Q: A loop leucine stands out on this largely polar site, part of a carbohydrate binding domain-containing protein from Pseudoalteromonas. How does the starting nanobody meet it?

Target: MKQPKLTAGKTYNVSAWVKLSDDNTAVSPGIKLTLQIEHASTEYLELTTVINVVAGDWVKLSGTYTHSITTEESAALLYVESNELTADFHADDVSVILVEQ

Starting nanobody: QVQLQESGGGLVQAGGSLRLTCALSERTDSIRTLGWFRQPPGKEREFVASLLVSWGSTHYTDSVKGRFTISRDNAENTLYLQMNSLKTEDTAVYYCAAGRRPPGLRPEEYDYWGQGTQVTVSS

The two are predicted to dock like this:
């Protein structure tokens, strides 16, 4: 999921709502919200994890991220991942909001 | 760029074993999914097994469950496929693959591929 440019030294609230899709065949999968940061190297930040997700309900994944990387060439991507390859999701209300001025 | 190189293929009799090795060209923090695919003669490339880095979980296509084991040696930057109780139906070119994000069931979800190694199982 495309993310806005992040500013060094700032903290952000990051969230997404996730629901198992109609195509999902995984039983009680776990899910994570992960932030991938590309700069001089690639970093993966696993912001939050929810286990035993139940079909039919929306689940809010949320966490905070402080952007300490100063290179202007950094890029960010937010994604949802599961321990089950057959887990399939809808994502909605993806949010990246600055906590500080 | 991450380069992948398979080895360990060859000719083996049915019931035998082979261990495929996939060397990644560099230690890389950017790899989140590792997998093996195969292409049988006259067929399309198909999923064999995957390993998800974040979760540590492994997954197998039904026809190889209990016979094949995917594993890795992070210190050696190496992915393995241990293949036991081989059948003639396992004859294929085997490819290792690496992806920068999960999931890892479909070939288009992988970013880097090896050249392939031939496994031939004779009766």
């Amino acid at each position: 999921m495309k993310q806005p440019k992040l500013t060094a030294g700032k903290t952000y609230n990051v969230s997404a709502w996730v629901k198992l899709s109609d195509d999902n065949t995984a039983v009680s999968p776990g899910i994570k919200l992960t932030l991938q940061i590309e700069h001089a190297s690639t970093e993966y930040l696993e912001l939050t994890t929810v286990i035993n997700v139940v079909a039919g309900d929306w689940v809010k994944l949320s966490g905070t991220y402080t952007h300490s990387i100063t290179t202007e060439e950094s890029a960010a991507l937010l994604y949802v991942e599961s321990n089950e390859l057959t887990a399939d999701f809808h994502a909605d209300d993806v949010s990246v909001i600055l906590v500080e001025q | 760029q991450v380069q992948l190189q398979e080895s360990g293929g060859g000719l083996v009799q049915a019931g035998g074993s082979l261990r495929l090795t996939c060397a990644l060209s560099e230690r890389t923090d950017s790899i989140r999914t590792l997998g093996w695919f195969r292409q049988p003669p006259g067929k399309e490339r198909e999923f064999v097994a995957s390993l998800l880095v974040s979760w540590g979980s492994t997954h197998y296509t039904d026809s190889v469950k209990g016979r094949f084991t995917i594993s890795r040696d992070n210190a050696e930057n190496t992915l393995y496929l241990q293949m036991n109780s081989l059948k003639t139906e396992d004859t294929a070119v085997y490819y290792c693959a690496a992806g920068r994000r999960p999931p890892g069931l479909r070939p288009e979800e992988y970013d880097y591929w090896g050249q392939g190694t031939q496994v031939t199982v004779s009766s």

A: That is the target's Leu85, touched by binder Leu52 and His59 in CDR2 and Leu105 in CDR3, numbering sequentially along each chain. CDR1 lies against the target strand bearing Thr42 and Tyr44. All structures and binding outcomes here are computed predictions, not measurements. Each round is compared with the reference, the best design so far.

Q: What does R100H do?

A: Predicted affinity is much lower. In CDR3, Arg100 forms a salt bridge with target Glu38 and a backbone hydrogen bond to Tyr44. Histidine is shorter and mostly neutral, so it probably cannot fill the same role, and the variant has no reliable pose.

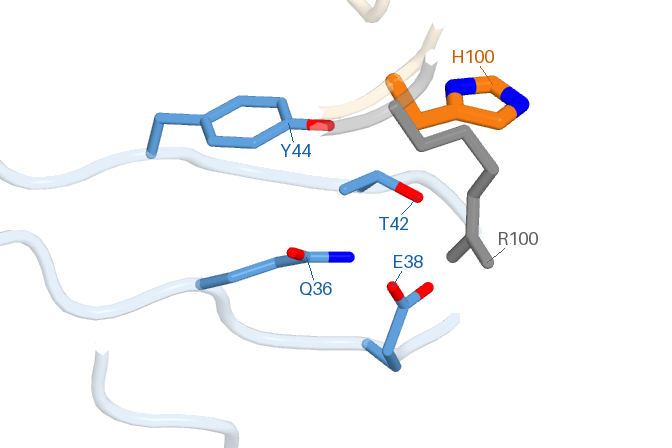
R100H near target Glu38 and Tyr44, with the old side chain gray, the new one orange and target residues blue. Each close-up shows one of several predicted models, with close polar atoms joined by dashes; the description keeps to bonds found in a majority of the models.

Q: And S54E+P103V?

A: The modelled interface deteriorates sharply, leaving the pose uncertain. Ser54 in CDR2 hydrogen-bonds to target Lys32 and Glu46, and a glutamate there might repel Glu46. Pro103 only grazes target Leu85 but may shape CDR3, so either substitution could be responsible.

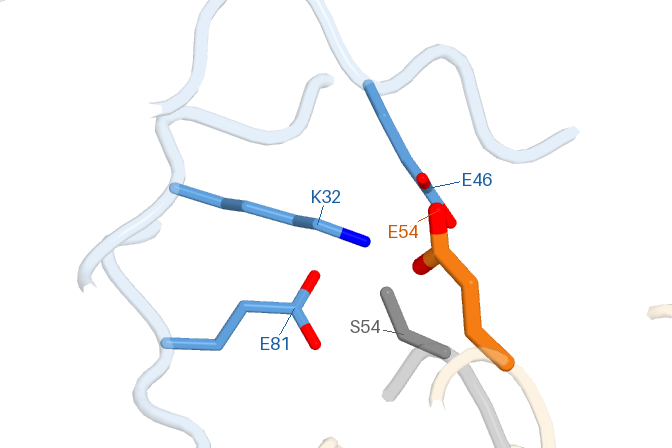
S54E overlaid on the reference pose, with target Lys32, Glu46 and Glu81.

Q: What about S30N+L52M?

A: This is expected to be a weaker binder. Ser30 in CDR1 rests on target Thr42 and hydrogen-bonds through its backbone to Tyr44, while Leu52 lies against Asn83 and Leu85. Flexible methionine may fit less snugly than leucine, but no dependable pose emerges and the effects are not separated.

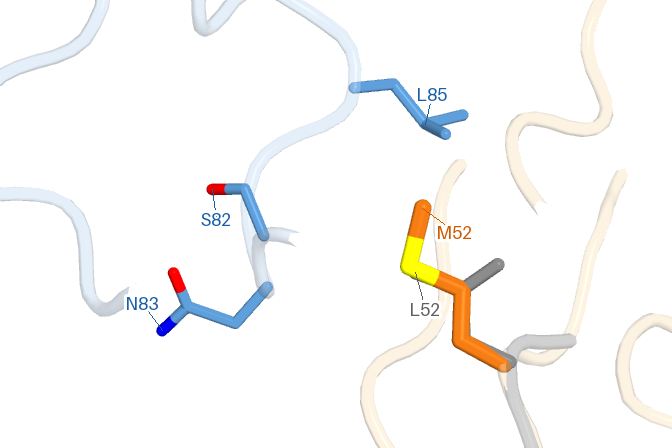
L52M beside target Ser82, Asn83 and Leu85.

Q: How does S30D+S54G fare?

A: Predicted affinity is higher, and this becomes the reference. Asp30 keeps the serine's contacts. Gly54 gives up the side-chain hydrogen bonds but retains the backbone bond to target Lys32, and binder Trp55 loses its bond to the Ser82 backbone.

CDR1 engages more closely: Arg27 bonds to the target's Ala40 backbone, and Asp29 touches Ser41 and bonds to the Thr42 backbone. That may explain the gain, though neither substitution can take sole credit.

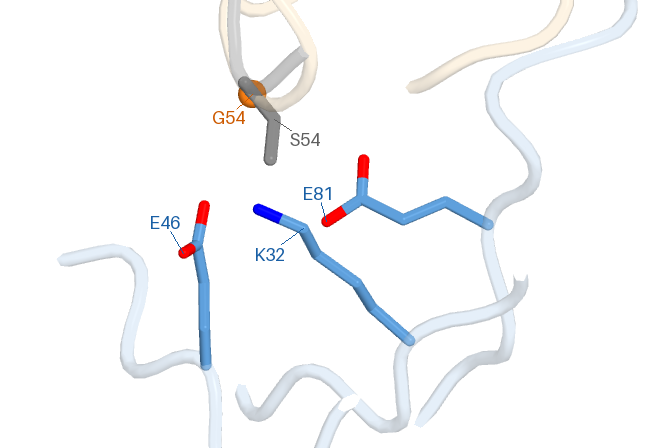
S54G beside target Lys32, Glu46 and Glu81.

Q: What happens with R32K+S57G?

A: A far weaker binder is expected, with no trustworthy pose. In the reference, Arg32 of CDR1 lies on target Tyr44 and forms salt bridges with Glu46 and Glu81. Lysine keeps the charge but lacks the flat, forked tip that may serve these partners together. Glycine may also loosen CDR2, where Ser57 bonds to the target's Asn83 backbone.

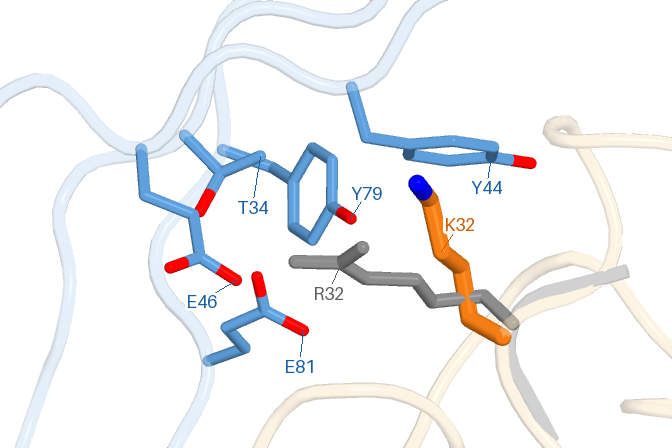
R32K overlaid on the reference pose, with target Tyr44, Glu46 and Glu81.

Q: And R32I+R101F?

A: The modelled interface deteriorates badly, and the binder's placement is uncertain. Isoleucine cannot make Arg32's salt bridges. Phenylalanine might suit target Leu77 and Tyr79, where Arg101 of CDR3 rests, but cannot replace its hydrogen bond to Gln36. Either loss could matter.

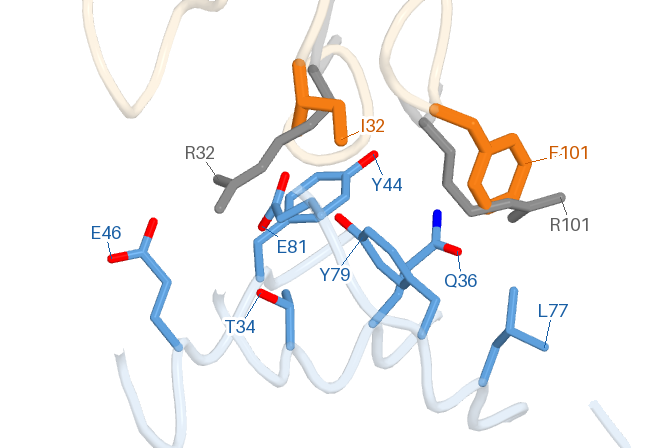
R32I+R101F overlaid on the reference pose, with target Gln36, Tyr44, Glu46, Leu77, Tyr79 and Glu81.

Q: What comes of D29E+G54S?

A: Predicted affinity is lower. The longer Glu29 merely brushes target Thr42 and Tyr44, losing aspartate's hold on Ser41 and the Thr42 backbone. Ser54 recovers its hydrogen bonds to Lys32 and Glu46, but binder Arg27 and Trp55 lose theirs to the backbones of Ala40 and Glu81, respectively. The restored bonds apparently do not compensate.

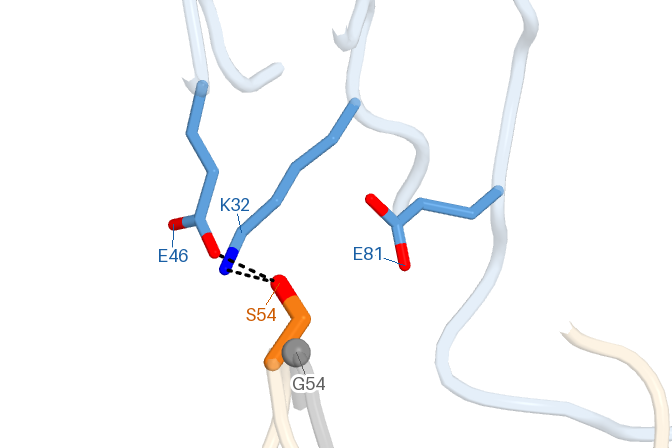
G54S beside target Lys32, Glu46 and Glu81.

Q: How about G54R+W55N?

A: It is expected to be a much weaker binder, without a settled pose. Trp55 in CDR2 spreads across target Gly30, Ile31, Lys32, Thr49, Ser82 and Asn83, a surface too broad for asparagine to cover. Arginine at 54 also brings bulk and positive charge near Lys32.

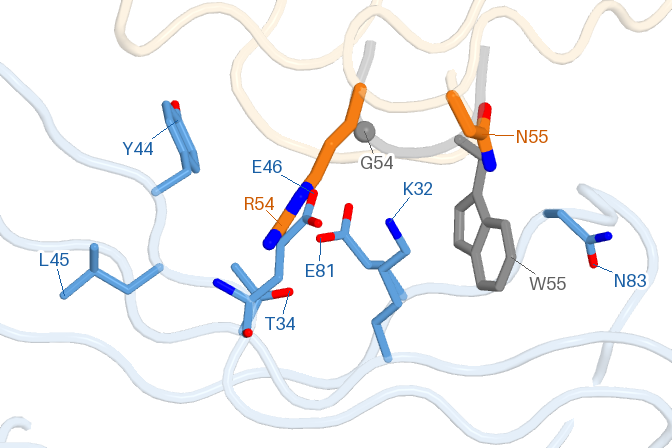
G54R+W55N overlaid on the reference pose, with target Lys32, Glu46, Glu81 and Asn83.

Q: What does D30S+L105F give?

A: Predicted affinity is far lower, and the pose is unresolved. In the starting design, serine at 30 makes the same contacts with target Thr42 and Tyr44 as aspartate. Suspicion therefore leans toward the rigid phenylalanine ring, which may not fit where Leu105 meets target Leu85.

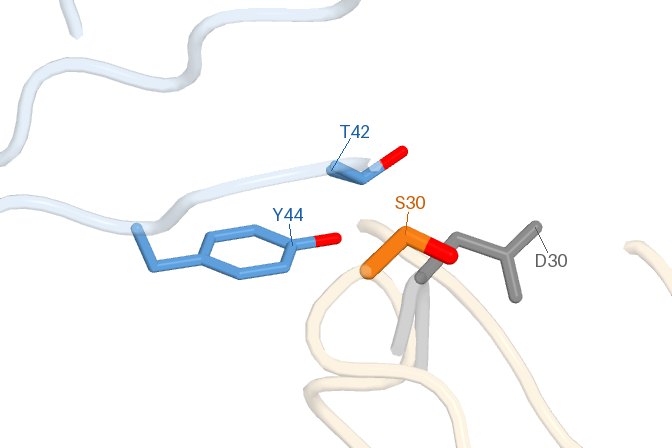
D30S overlaid on the reference pose, with target Thr42 and Tyr44.

Q: And R27T+W55R?

A: The modelled interface deteriorates greatly, with no credible pose. Threonine is probably too short for Arg27's bond to the target's Ala40 backbone. Arginine at 55 trades a broad ring for a flexible cation beside target Lys32. Both could contribute.

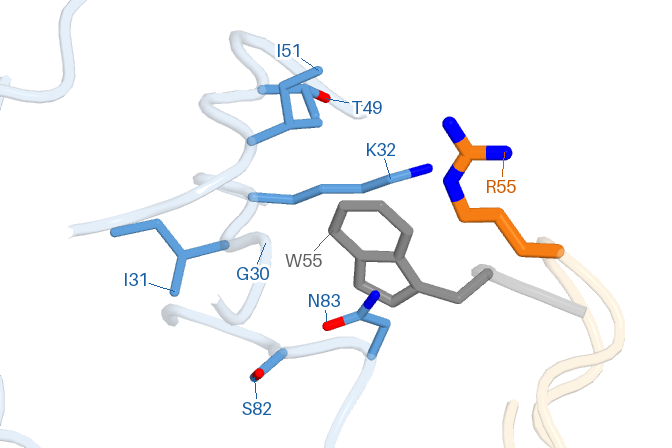
W55R overlaid on the reference pose, with target Gly30, Ile31, Lys32, Thr49, Ser82 and Asn83.

Q: What does S57Y do alone?

A: A much weaker binder is expected. Ser57 hydrogen-bonds to the target's Asn83 backbone. Tyrosine carries its hydroxyl much farther out, on a ring that may crowd this loop, though the pose is too uncertain to confirm that.

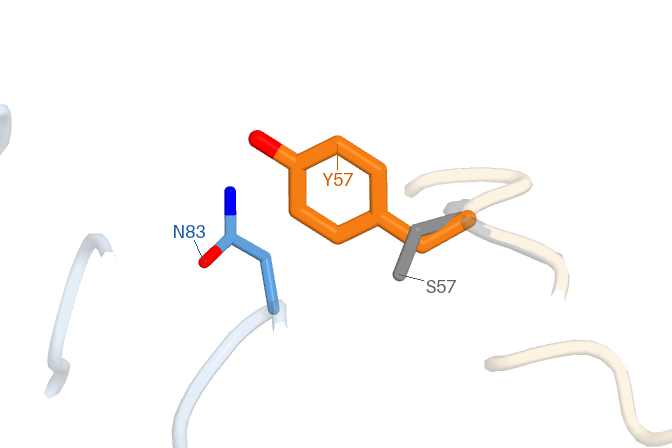
S57Y overlaid on the reference pose, with target Asn83.

Q: And L105M?

A: Predicted affinity is much lower, with no clear pose. Methionine remains hydrophobic, so leucine's branched shape may be what suits target Leu85, consistent with the phenylalanine variant. That contact hardly explains so large a drop.

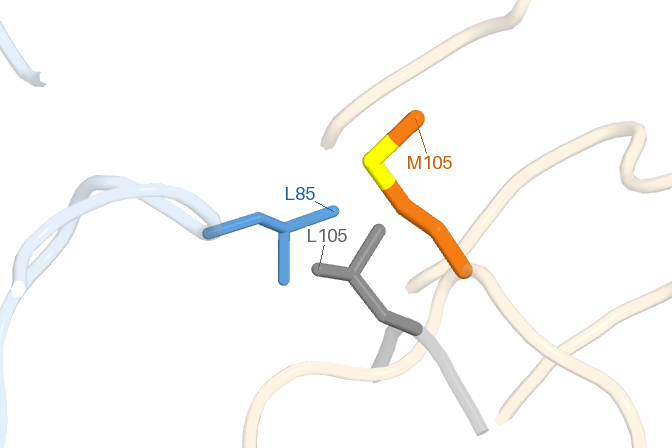
L105M beside target Leu85.

Q: What follows from D30N+S50A?

A: The modelled interface improves, making this the reference. Asn30 keeps the contacts with target Thr42 and Tyr44, and Ala50 in CDR2, like serine, only skims Leu85. Binder Arg27 shifts its bond from the Ala40 backbone to Thr42, Ser57 settles against Asn83, and Arg100 loses its salt bridge with Glu38.

Removing a negative charge near an acidic surface might help, but the contacts give no clear cause. Asparagine's acceptability here casts more suspicion on L52M in the earlier pairing.

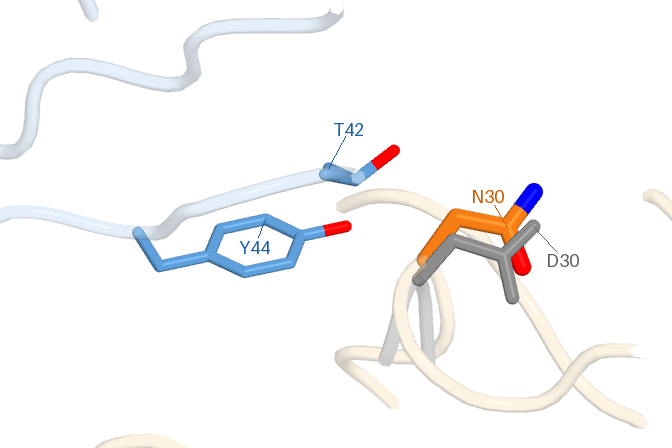
D30N beside target Thr42 and Tyr44.

Q: How does D29V+G104Q turn out?

A: It is expected to be a far weaker binder, with an indeterminate pose. Asp29 touches target Ser41 and bonds to the Thr42 backbone, a polar setting that valine may suit poorly. Gly104 scarcely contacts Leu85, but glutamine could restrict the bend of CDR3.

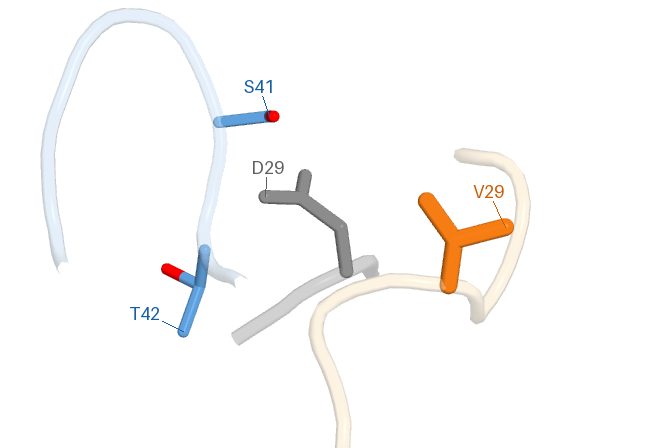
D29V beside target Ser41 and Thr42.

Q: What about T33I?

A: Predicted affinity is higher, and the substitution joins the reference. Thr33 in CDR1 has no consistent target contact, whereas Ile33 packs against target Leu85. Isoleucine keeps threonine's branching but replaces its hydroxyl with hydrocarbon, plausibly burying the leucine better. The gain comes despite losing binder Arg27's bond to Thr42 and Ser57's packing against Asn83.

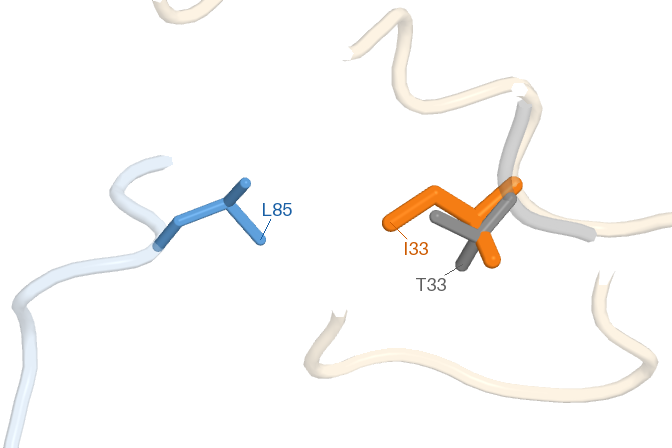
T33I beside target Leu85.

Q: And P102Y?

A: The modelled interface deteriorates markedly. Tyr102 in CDR3 rests on target Glu81 just as proline does, but binder Trp55 and Ser57 lose their bonds to the backbones of Glu81 and Asn83. The larger ring, or the loss of proline's rigidity, may shift the binder enough to disturb CDR2.

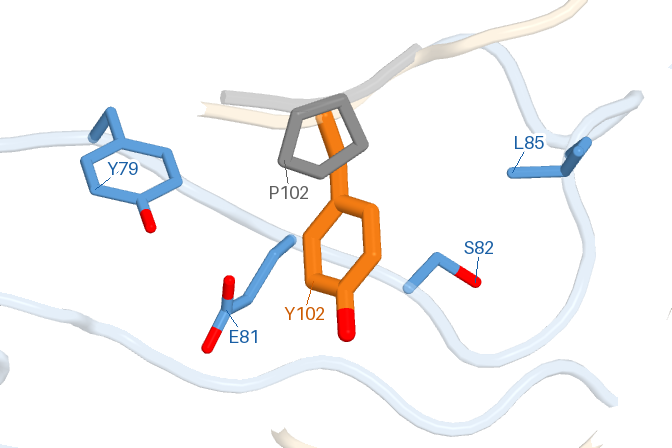
P102Y beside target Tyr79, Glu81, Ser82 and Leu85.

Q: Which design is best overall?

A: The one carrying S30N+T33I+S50A+S54G. Its predicted affinity is much higher than the starting design's, and its interface is modelled with confidence.

Final nanobody: QVQLQESGGGLVQAGGSLRLTCALSERTDNIRILGWFRQPPGKEREFVAALLVGWGSTHYTDSVKGRFTISRDNAENTLYLQMNSLKTEDTAVYYCAAGRRPPGLRPEEYDYWGQGTQVTVSS

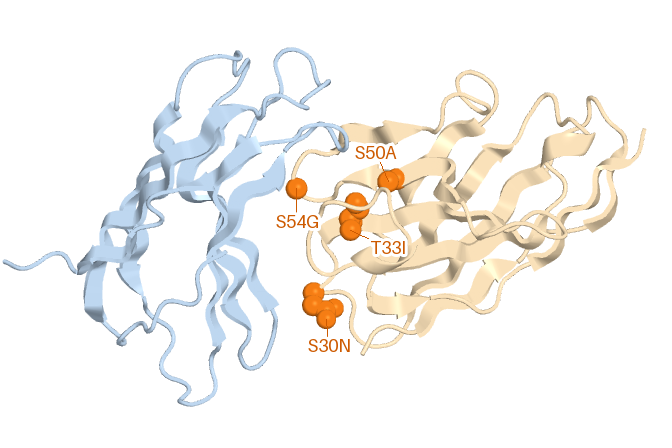
The final complex, with the target pale blue, the binder pale orange and side chains that differ from the start as orange spheres.

Q: What does this target want from a binder?

A: The predictions favor enclosing target Leu85 with branched hydrophobic side chains at binder positions 33, 52 and 105, alongside His59 and framework Phe47. They favor Trp55's broad ring over the patch around target Lys32, with glycine at 54 and a small hydrogen-bonding serine at 57.

On the polar strands, they favor binder Arg32 between target Glu46 and Glu81, Arg101 against Gln36, Leu77 and Tyr79, and short polar residues at 29 and 30 along Ser41 to Tyr44. Arginine is preferred to histidine at 100, although its salt bridge appears dispensable.

The clearest substitutions to avoid are R100H, S57Y, L105M and P102Y, each of which alone lowers predicted affinity greatly. Replacing Arg32 or Trp55, or putting a long charged side chain at 54, also looks unfavorable, though that evidence comes only from paired substitutions.